Recognition of an HPr family phosphocarrier protein by a nanobody

The surface covered by this nanobody was a mostly helical patch on an HPr family phosphocarrier protein from Oceanobacillus. It presented methionine, proline and several leucines, with a histidine and a lysine alongside.

Target sequence: MDKIGSYKIKLNDNMHMKEVLKLHQIASNCSSNIYLYREQMIADTKNLPKLLSFFLTTSADQTFSMIIDGENAEKDHKEITSFLERDTINVLYEADYHINEDESIVI

Starting nanobody: QLQLVESGGGLVQAGGSLRLSCTASGSADLMGWFRQGPGKEREFVAVILWATGNTYYVDSVKGRFTISRDNAKNTLYLQMNSLKSEDTAVYYCAAASLEDSDDKDYWGKGTRVTVSS

Computed backbone of the complex, before any changes:
């Protein structure tokens, strides 16, 4: 059973490509895997095309989850939380989840 | 203030090729192509990171489309081969500049590509 941290996020404004690129760079240097989830859309933050597509279709005032899957994410956690302090982003809450083998992520 | 002008769209038969161009009025750190098909949301197609030359593509166009640049002309290209009817869309050039203090992205007005059977 893997432990997963998550953030529920609401956008205050549309996410710009410059910000998406920054998130991608943070995620690409992380040992953890970071995923974004809303409705029927999942984006791996290490996949720049999917990340750009995710934010292209996510408007201001929409919410999504950021899911951090990985051990020893302290350094990665700090970089991610620093990124989440931007004006475009409003973190609504943080949660822990357990994932069973046969389930998709429950958020 | 960055301005982007696309060209090269048109009507082409399935299996055919087109080359899109996007000329920028200045430099950018990221440039790319997005498209919006009939009745669909705008979607990512391809992007190039200007400093490194690294390129990224949506899976549906890998092996068929090639993004490239001409630094001297501030021009971005999209070579589209083996075109399919699902590639029919208005194609938009987009850019972002990390040097600007603004959080703006820049968009062209689009160029239409129609792929007929």
């Amino acid at each position: 059973m893997d432990k997963i941290g998550s953030y529920k996020i609401k956008l205050n404004d549309n996410m710009h490509m410059k910000e998406v690129l920054k998130l991608h760079q943070i995620a690409s240097n992380c040992s953890s895997n970071i995923y974004l989830y809303r409705e029927q859309m999942i984006a791996d933050t290490k996949n720049l095309p999917k990340l750009l597509s995710f934010f292209l279709t996510t408007s201001a005032d929409q919410t999504f989850s950021m899911i951090i899957d990985g051990e020893n994410a302290e350094k990665d956690h700090k970089e991610i939380t620093s990124f989440l302090e931007r004006d475009t982003i409003n973190v609504l809450y943080e949660a822990d989840y357990h994932i069973n083998e046969d389930e998709s992520i429950v958020i | 203030q960055l301005q982007l002008v696309e060209s090269g769209g048109g009507l082409v038969q399935a299996g055919g090729s087109l080359r899109l161009s996007c000329t920028a009025s200045g430099s950018a750190d990221l440039m790319g192509w997005f498209r919006q098909g009939p009745g669909k949301e705008r979607e990512f197609v391809a992007v190039i990171l200007w400093a490194t030359g690294n390129t990224y593509y949506v899976d549906s166009v890998k092996g068929r489309f090639t993004i490239s640049r001409d630094n001297a002309k501030n021009t971005l290209y999209l070579q589209m081969n083996s075109l399919k009817s699902e590639d029919t869309a208005v194609y938009y050039c987009a850019a972002a500049s990390l040097e600007d203090s603004d959080d703006k992205d820049y968009w062209g007005k689009g160029t239409r590509v129609t792929v007929s059977s």

Residues are numbered sequentially along each chain, without an antibody numbering scheme. All structures, and all gains, losses and ties in binding, were computed rather than measured. Each mutant was made from the best design so far, called the parent, and displaced it only by improving on it.

1. Y56K and D105L came together. Y56, just beyond CDR2, had rested on target L48 and P49, while D105 in CDR3 had lain against target H16 and M17 and hydrogen-bonded to the latter's backbone. In this mutant, predicted binding was diminished. No reliable pose emerged, and either replacement could have been responsible.

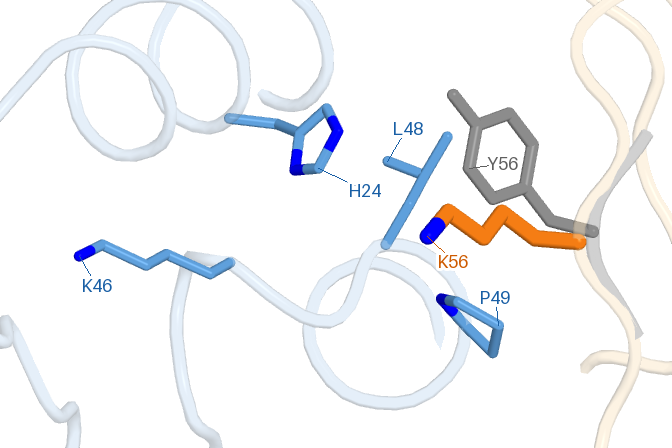
Y56K overlaid on the parent's pose near target L48 and P49, with the old side chain gray, the new one orange and target residues blue. Only one of the repeated predictions is pictured each time, with dashes for its possible hydrogen bonds; the description keeps to bonds found in a majority of the models.

2. V47I enlarged a framework residue that grazed target L48 and L52. D103Q neutralized a CDR3 residue that had a salt bridge to target K18, a backbone hydrogen bond to target H16 and a like charge nearby in target E19. The modelled hold on the target was looser. The complex could not be placed with confidence, and the two effects were not separable.

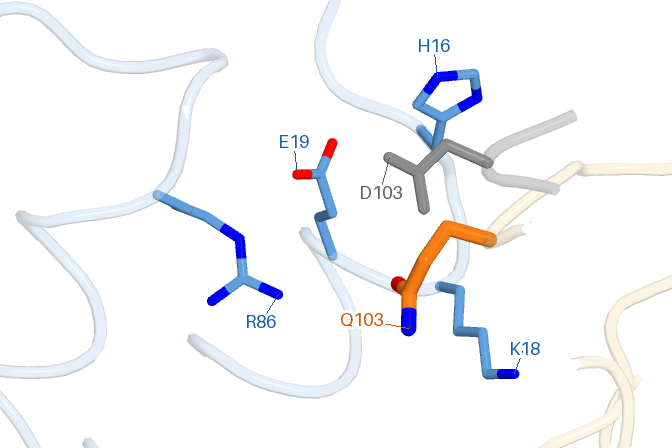
D103Q beside target H16, K18 and E19.

3. D105S alone shortened the side chain that met target H16 and M17. In a word, the prediction was worse. No dependable pose remained, suggesting that serine lacked the reach or charge to engage the target backbone as aspartate had.

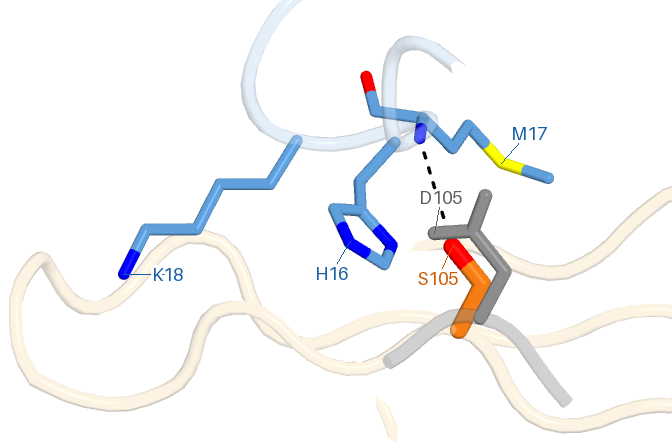
D105S beside target H16, M17 and K18.

4. D103Y put an aromatic ring in place of the carboxylate paired with target K18. In the parent, it seemed inconsequential for predicted binding. Tyrosine kept the backbone bond to target H16 and lay against target K18, so packing may have offset the lost salt bridge. The starting design remained the parent.

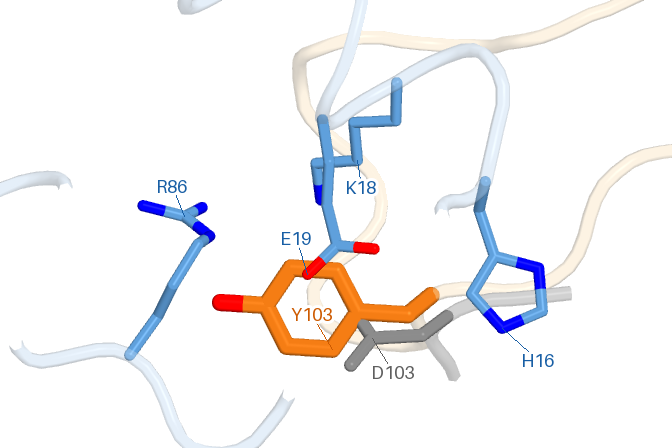
D103Y beside target H16, K18 and E19.

5. D29Y in CDR1 and K104E in CDR3 replaced two residues without steady target contacts. What the pair did was boost predicted binding greatly, and this mutant became the parent. Y29 settled on target K18 and L21, while E104 only brushed target H16. Binder S97 gained a backbone hydrogen bond to target K18, and binder D103 lost its salt bridge. The ring plausibly covered exposed hydrocarbon on the lysine and leucine, but the charge reversal may also have contributed.

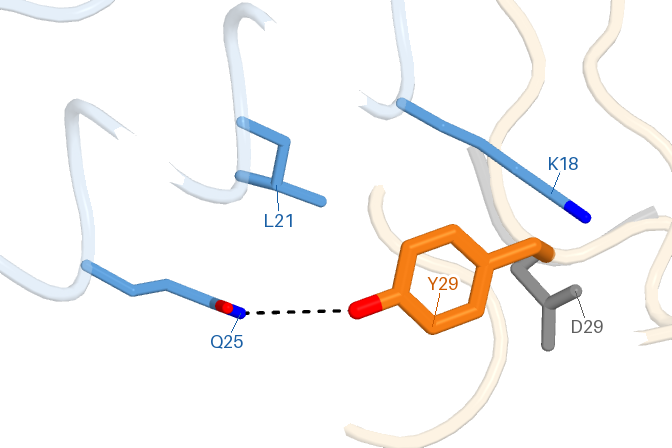
D29Y beside target K18, L21 and Q25.

6. D100L removed a CDR3 acid that now only skimmed target K18. The mutant's computed binding was diminished. Leucine made equally little contact, so the interface offered no clear explanation.

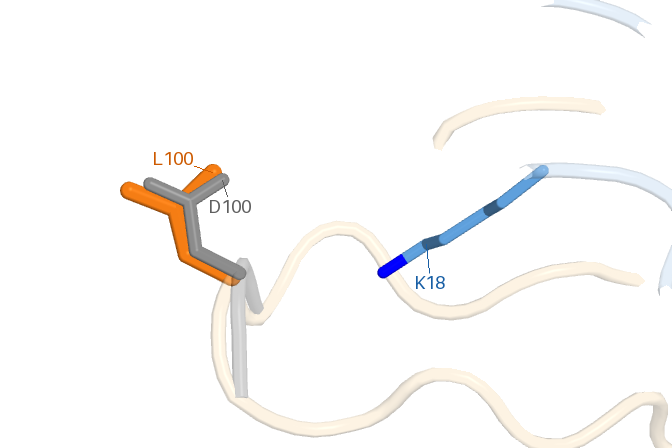
D100L near target K18.

7. E104D shortened the acid that brushed target H16. The predicted hold was neither tighter nor looser, and E104 stayed. Aspartate made the same glancing contact, suggesting that the exact length of the acid mattered little.

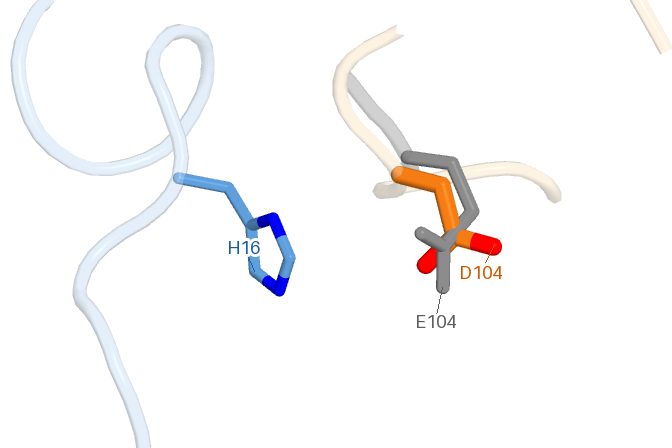
E104D near target H16.

8. A95W and E99G both altered CDR3, where A95 had scarcely met target M17 and E99 had made a backbone hydrogen bond to target K18. In brief, the prediction was far worse. Both contacts persisted and did not explain the loss. Tryptophan might have crowded the base of the loop, or glycine made it too flexible.

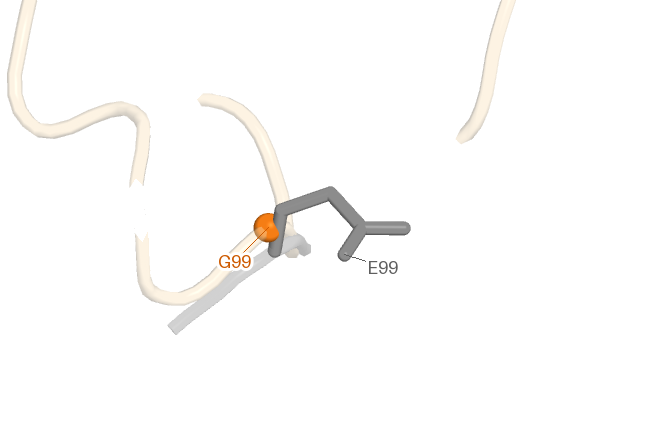
E99G, with no target residue near enough to be drawn.

9. D103K reversed the charge of a residue that retained its backbone bond to target H16. Placed in the parent, it appeared unfavorable to predicted binding. Lysine kept that bond, packed against target H16 and E19, and formed a salt bridge with target D87. However, binder E99 and D102 lost their backbone bonds to target K18 as binder D100 gained one, and D102 now lay against that lysine, near the like charge of target E19. Rearranging the loop probably cost more than the new contacts returned.

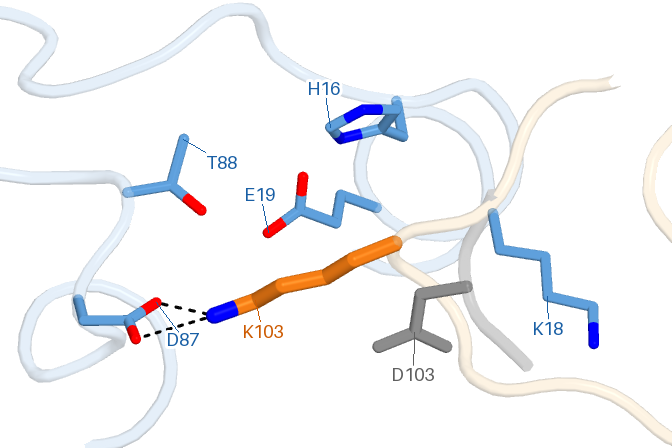
D103K among target H16, K18, E19 and D87.

10. L98D exchanged a CDR3 leucine, in marginal contact with target K18, for an acid. Its effect was to boost computed binding, and it was carried forward. The contact stayed marginal, so any explanation is tentative: aspartate may have suited the solvent better, or attracted the lysine from a distance.

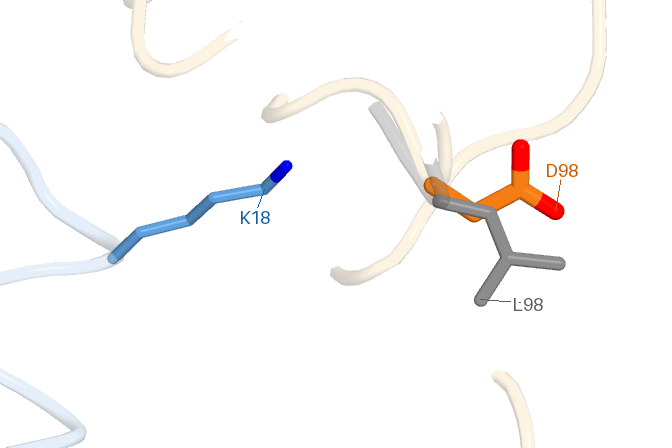
L98D near target K18.

11. D100E lengthened an acid that had no lasting target contact in the new parent. Predicted binding was preserved in the mutant, and D100 was retained. Glutamate just reached target K18, apparently too lightly to matter.

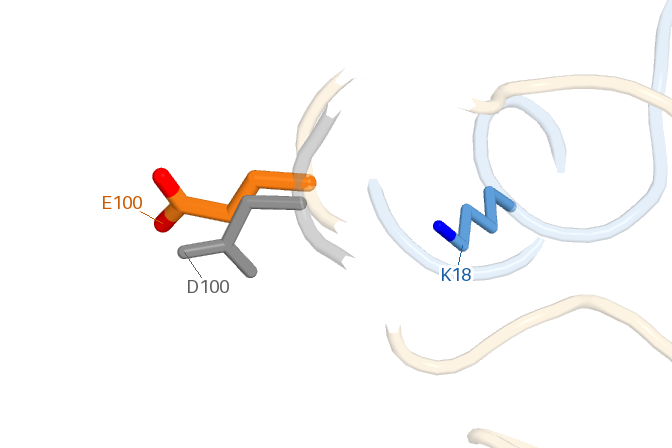
D100E near target K18.

12. D103L placed a branched hydrocarbon where aspartate now only grazed target H16 and K18. The modelled hold was far looser, and no credible pose was found. Such faint contacts did not account for so large a loss. Since tyrosine had been tolerated in an earlier parent, the cause may have been loop shape more than charge alone.

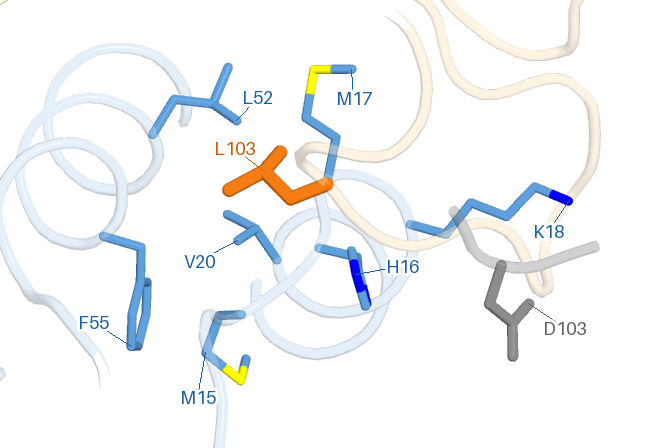
D103L overlaid on the parent's pose near target H16, M17 and K18.

13. W50V trimmed a CDR2 residue with no consistent target contact, and E99D shortened one whose backbone bonded to target K18. In a word, the prediction was neutral, and neither was kept. V50 made no steady contact either, and D99 kept the bond, as suits an interaction made through the main chain.

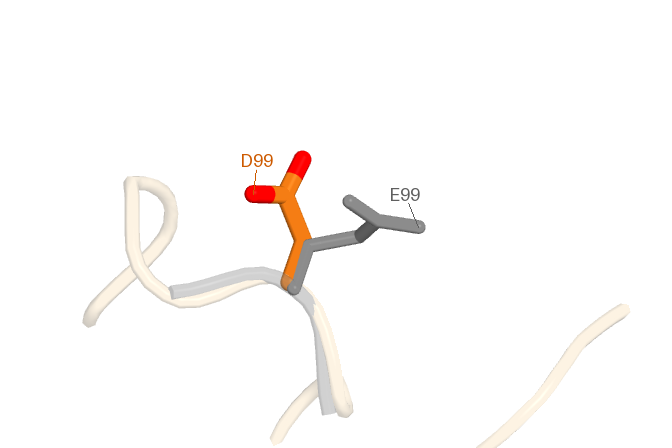
E99D, with no target residue close enough to appear.

14. A96W and D105L changed both ends of CDR3, where A96 had packed against target K18 and D105 had held target H16 and M17. Together they seemed highly unfavorable to predicted binding. No trustworthy pose resulted. Crowding by tryptophan and loss of the aspartate's hydrogen bond were both plausible causes.

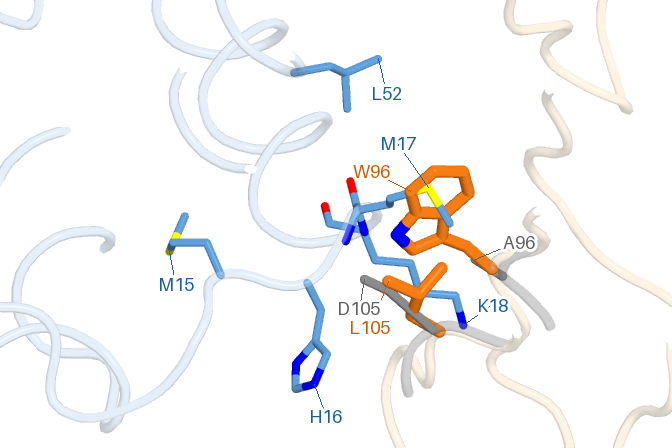
D105L and A96W overlaid on the parent's pose near target H16, M17 and K18.

15. E104Y substituted a ring for the acid at the edge of target H16. What it did was reduce computed binding sharply, leaving the pose uncertain. The slight original contact did not explain this. Because lysine, glutamate and aspartate had all permitted a pose, the loop may have needed a charged, well-solvated residue here.

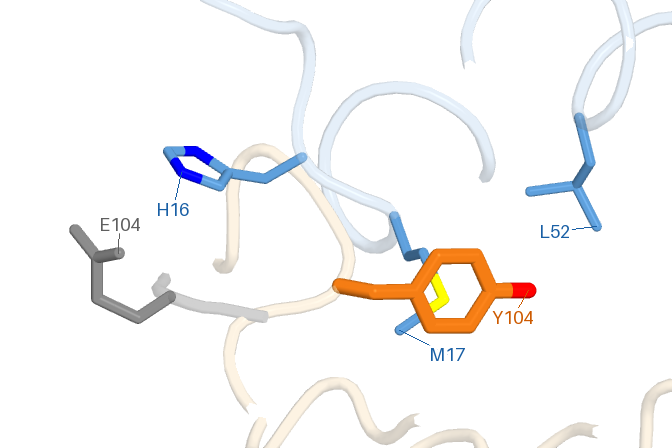
E104Y overlaid on the parent's pose near target H16, M17 and L52.

16. D105E added one methylene to the side chain that lay on target H16 and bonded to the backbone of target M17. The mutant's predicted binding was greatly diminished, with no well-defined pose. Charge was conserved, so this result, together with that for serine, pointed to a need for a precisely placed carboxylate.

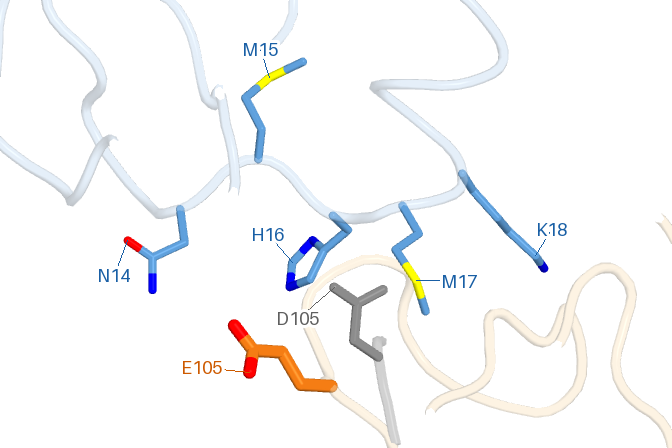
D105E overlaid on the parent's pose near target H16, M17 and K18.

17. L49F enlarged a CDR2 residue resting on target L21, and E99Y replaced the acid whose backbone bonded to target K18. The computed hold was looser. Both contacts survived, F49 also reached target L48, and binder V47 packed against target L52. However, binder Y29 lost its packing on target K18, and binder L30 shifted from target M17 to target L21. Either replacement may have seated the nanobody less favorably.

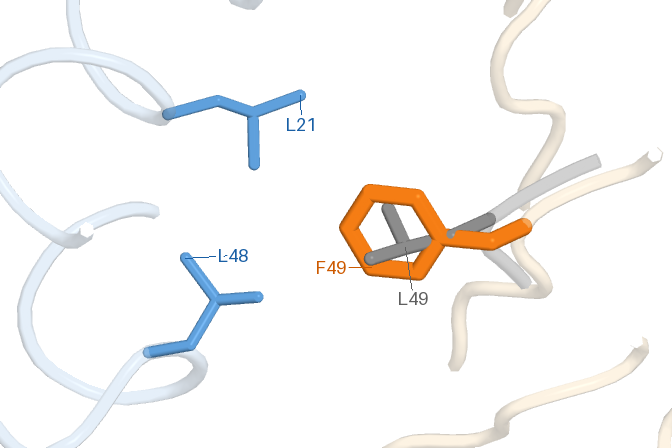
L49F beside target L21 and L48.

18. L49G removed the side chain that covered target L21, while A96V added branching against target K18. Summed up, the prediction was much worse. No convincing pose was obtained. A cavity at one position, crowding at the other, or both could have been the cause.

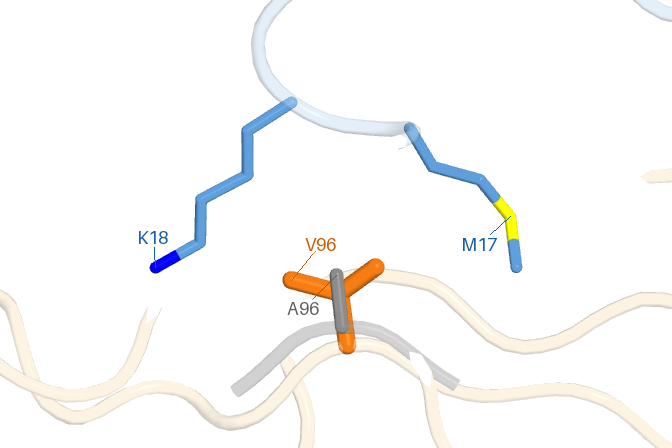
A96V beside target M17 and K18.

The best design was mutant 10, carrying D29Y, L98D and K104E. It was predicted to bind far better than the start, with moderate confidence in its modelled interface.

Final nanobody: QLQLVESGGGLVQAGGSLRLSCTASGSAYLMGWFRQGPGKEREFVAVILWATGNTYYVDSVKGRFTISRDNAKNTLYLQMNSLKSEDTAVYYCAAASDEDSDDEDYWGKGTRVTVSS

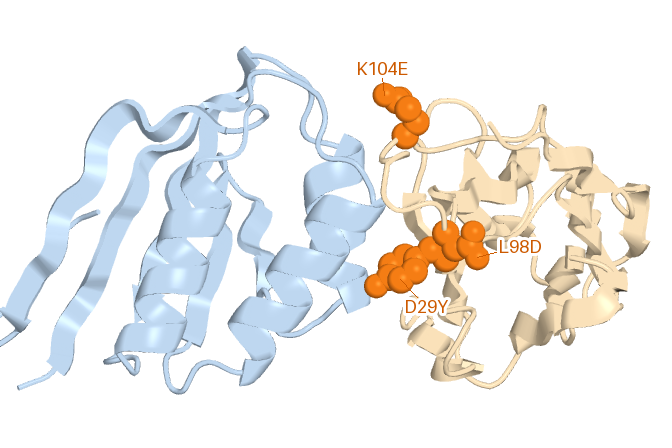
The final complex, with the target pale blue, the binder pale orange and the side chains that differ from the start as orange spheres.

The predictions favored a binder that covered the target's nonpolar patch with aromatic and aliphatic side chains. Binder Y29 and L49 covered target L21; binder L30, F34 and A94 met target M17; binder F44 and Y56 lay across target L48, P49 and L52; and binder F34, R42 and W107 met target L56. Many of these positions were never varied, so their roles rested on the model's contacts alone.

At the polar edge, the predictions favored aspartate at binder position 105, bonded to the backbone of target M17. Target K18 was held by binder Y29, the small A96, and backbone bonds from binder S97, E99 and D102. Acids were favored at binder positions 98, 100 and 104 despite little direct contact. The replacements to avoid were serine or glutamate at 105, leucine at 100 or 103, lysine at 103 and tyrosine at 104. Added bulk at 95 or 96 and resizing of L49 were also disfavored, although only paired replacements supplied that evidence.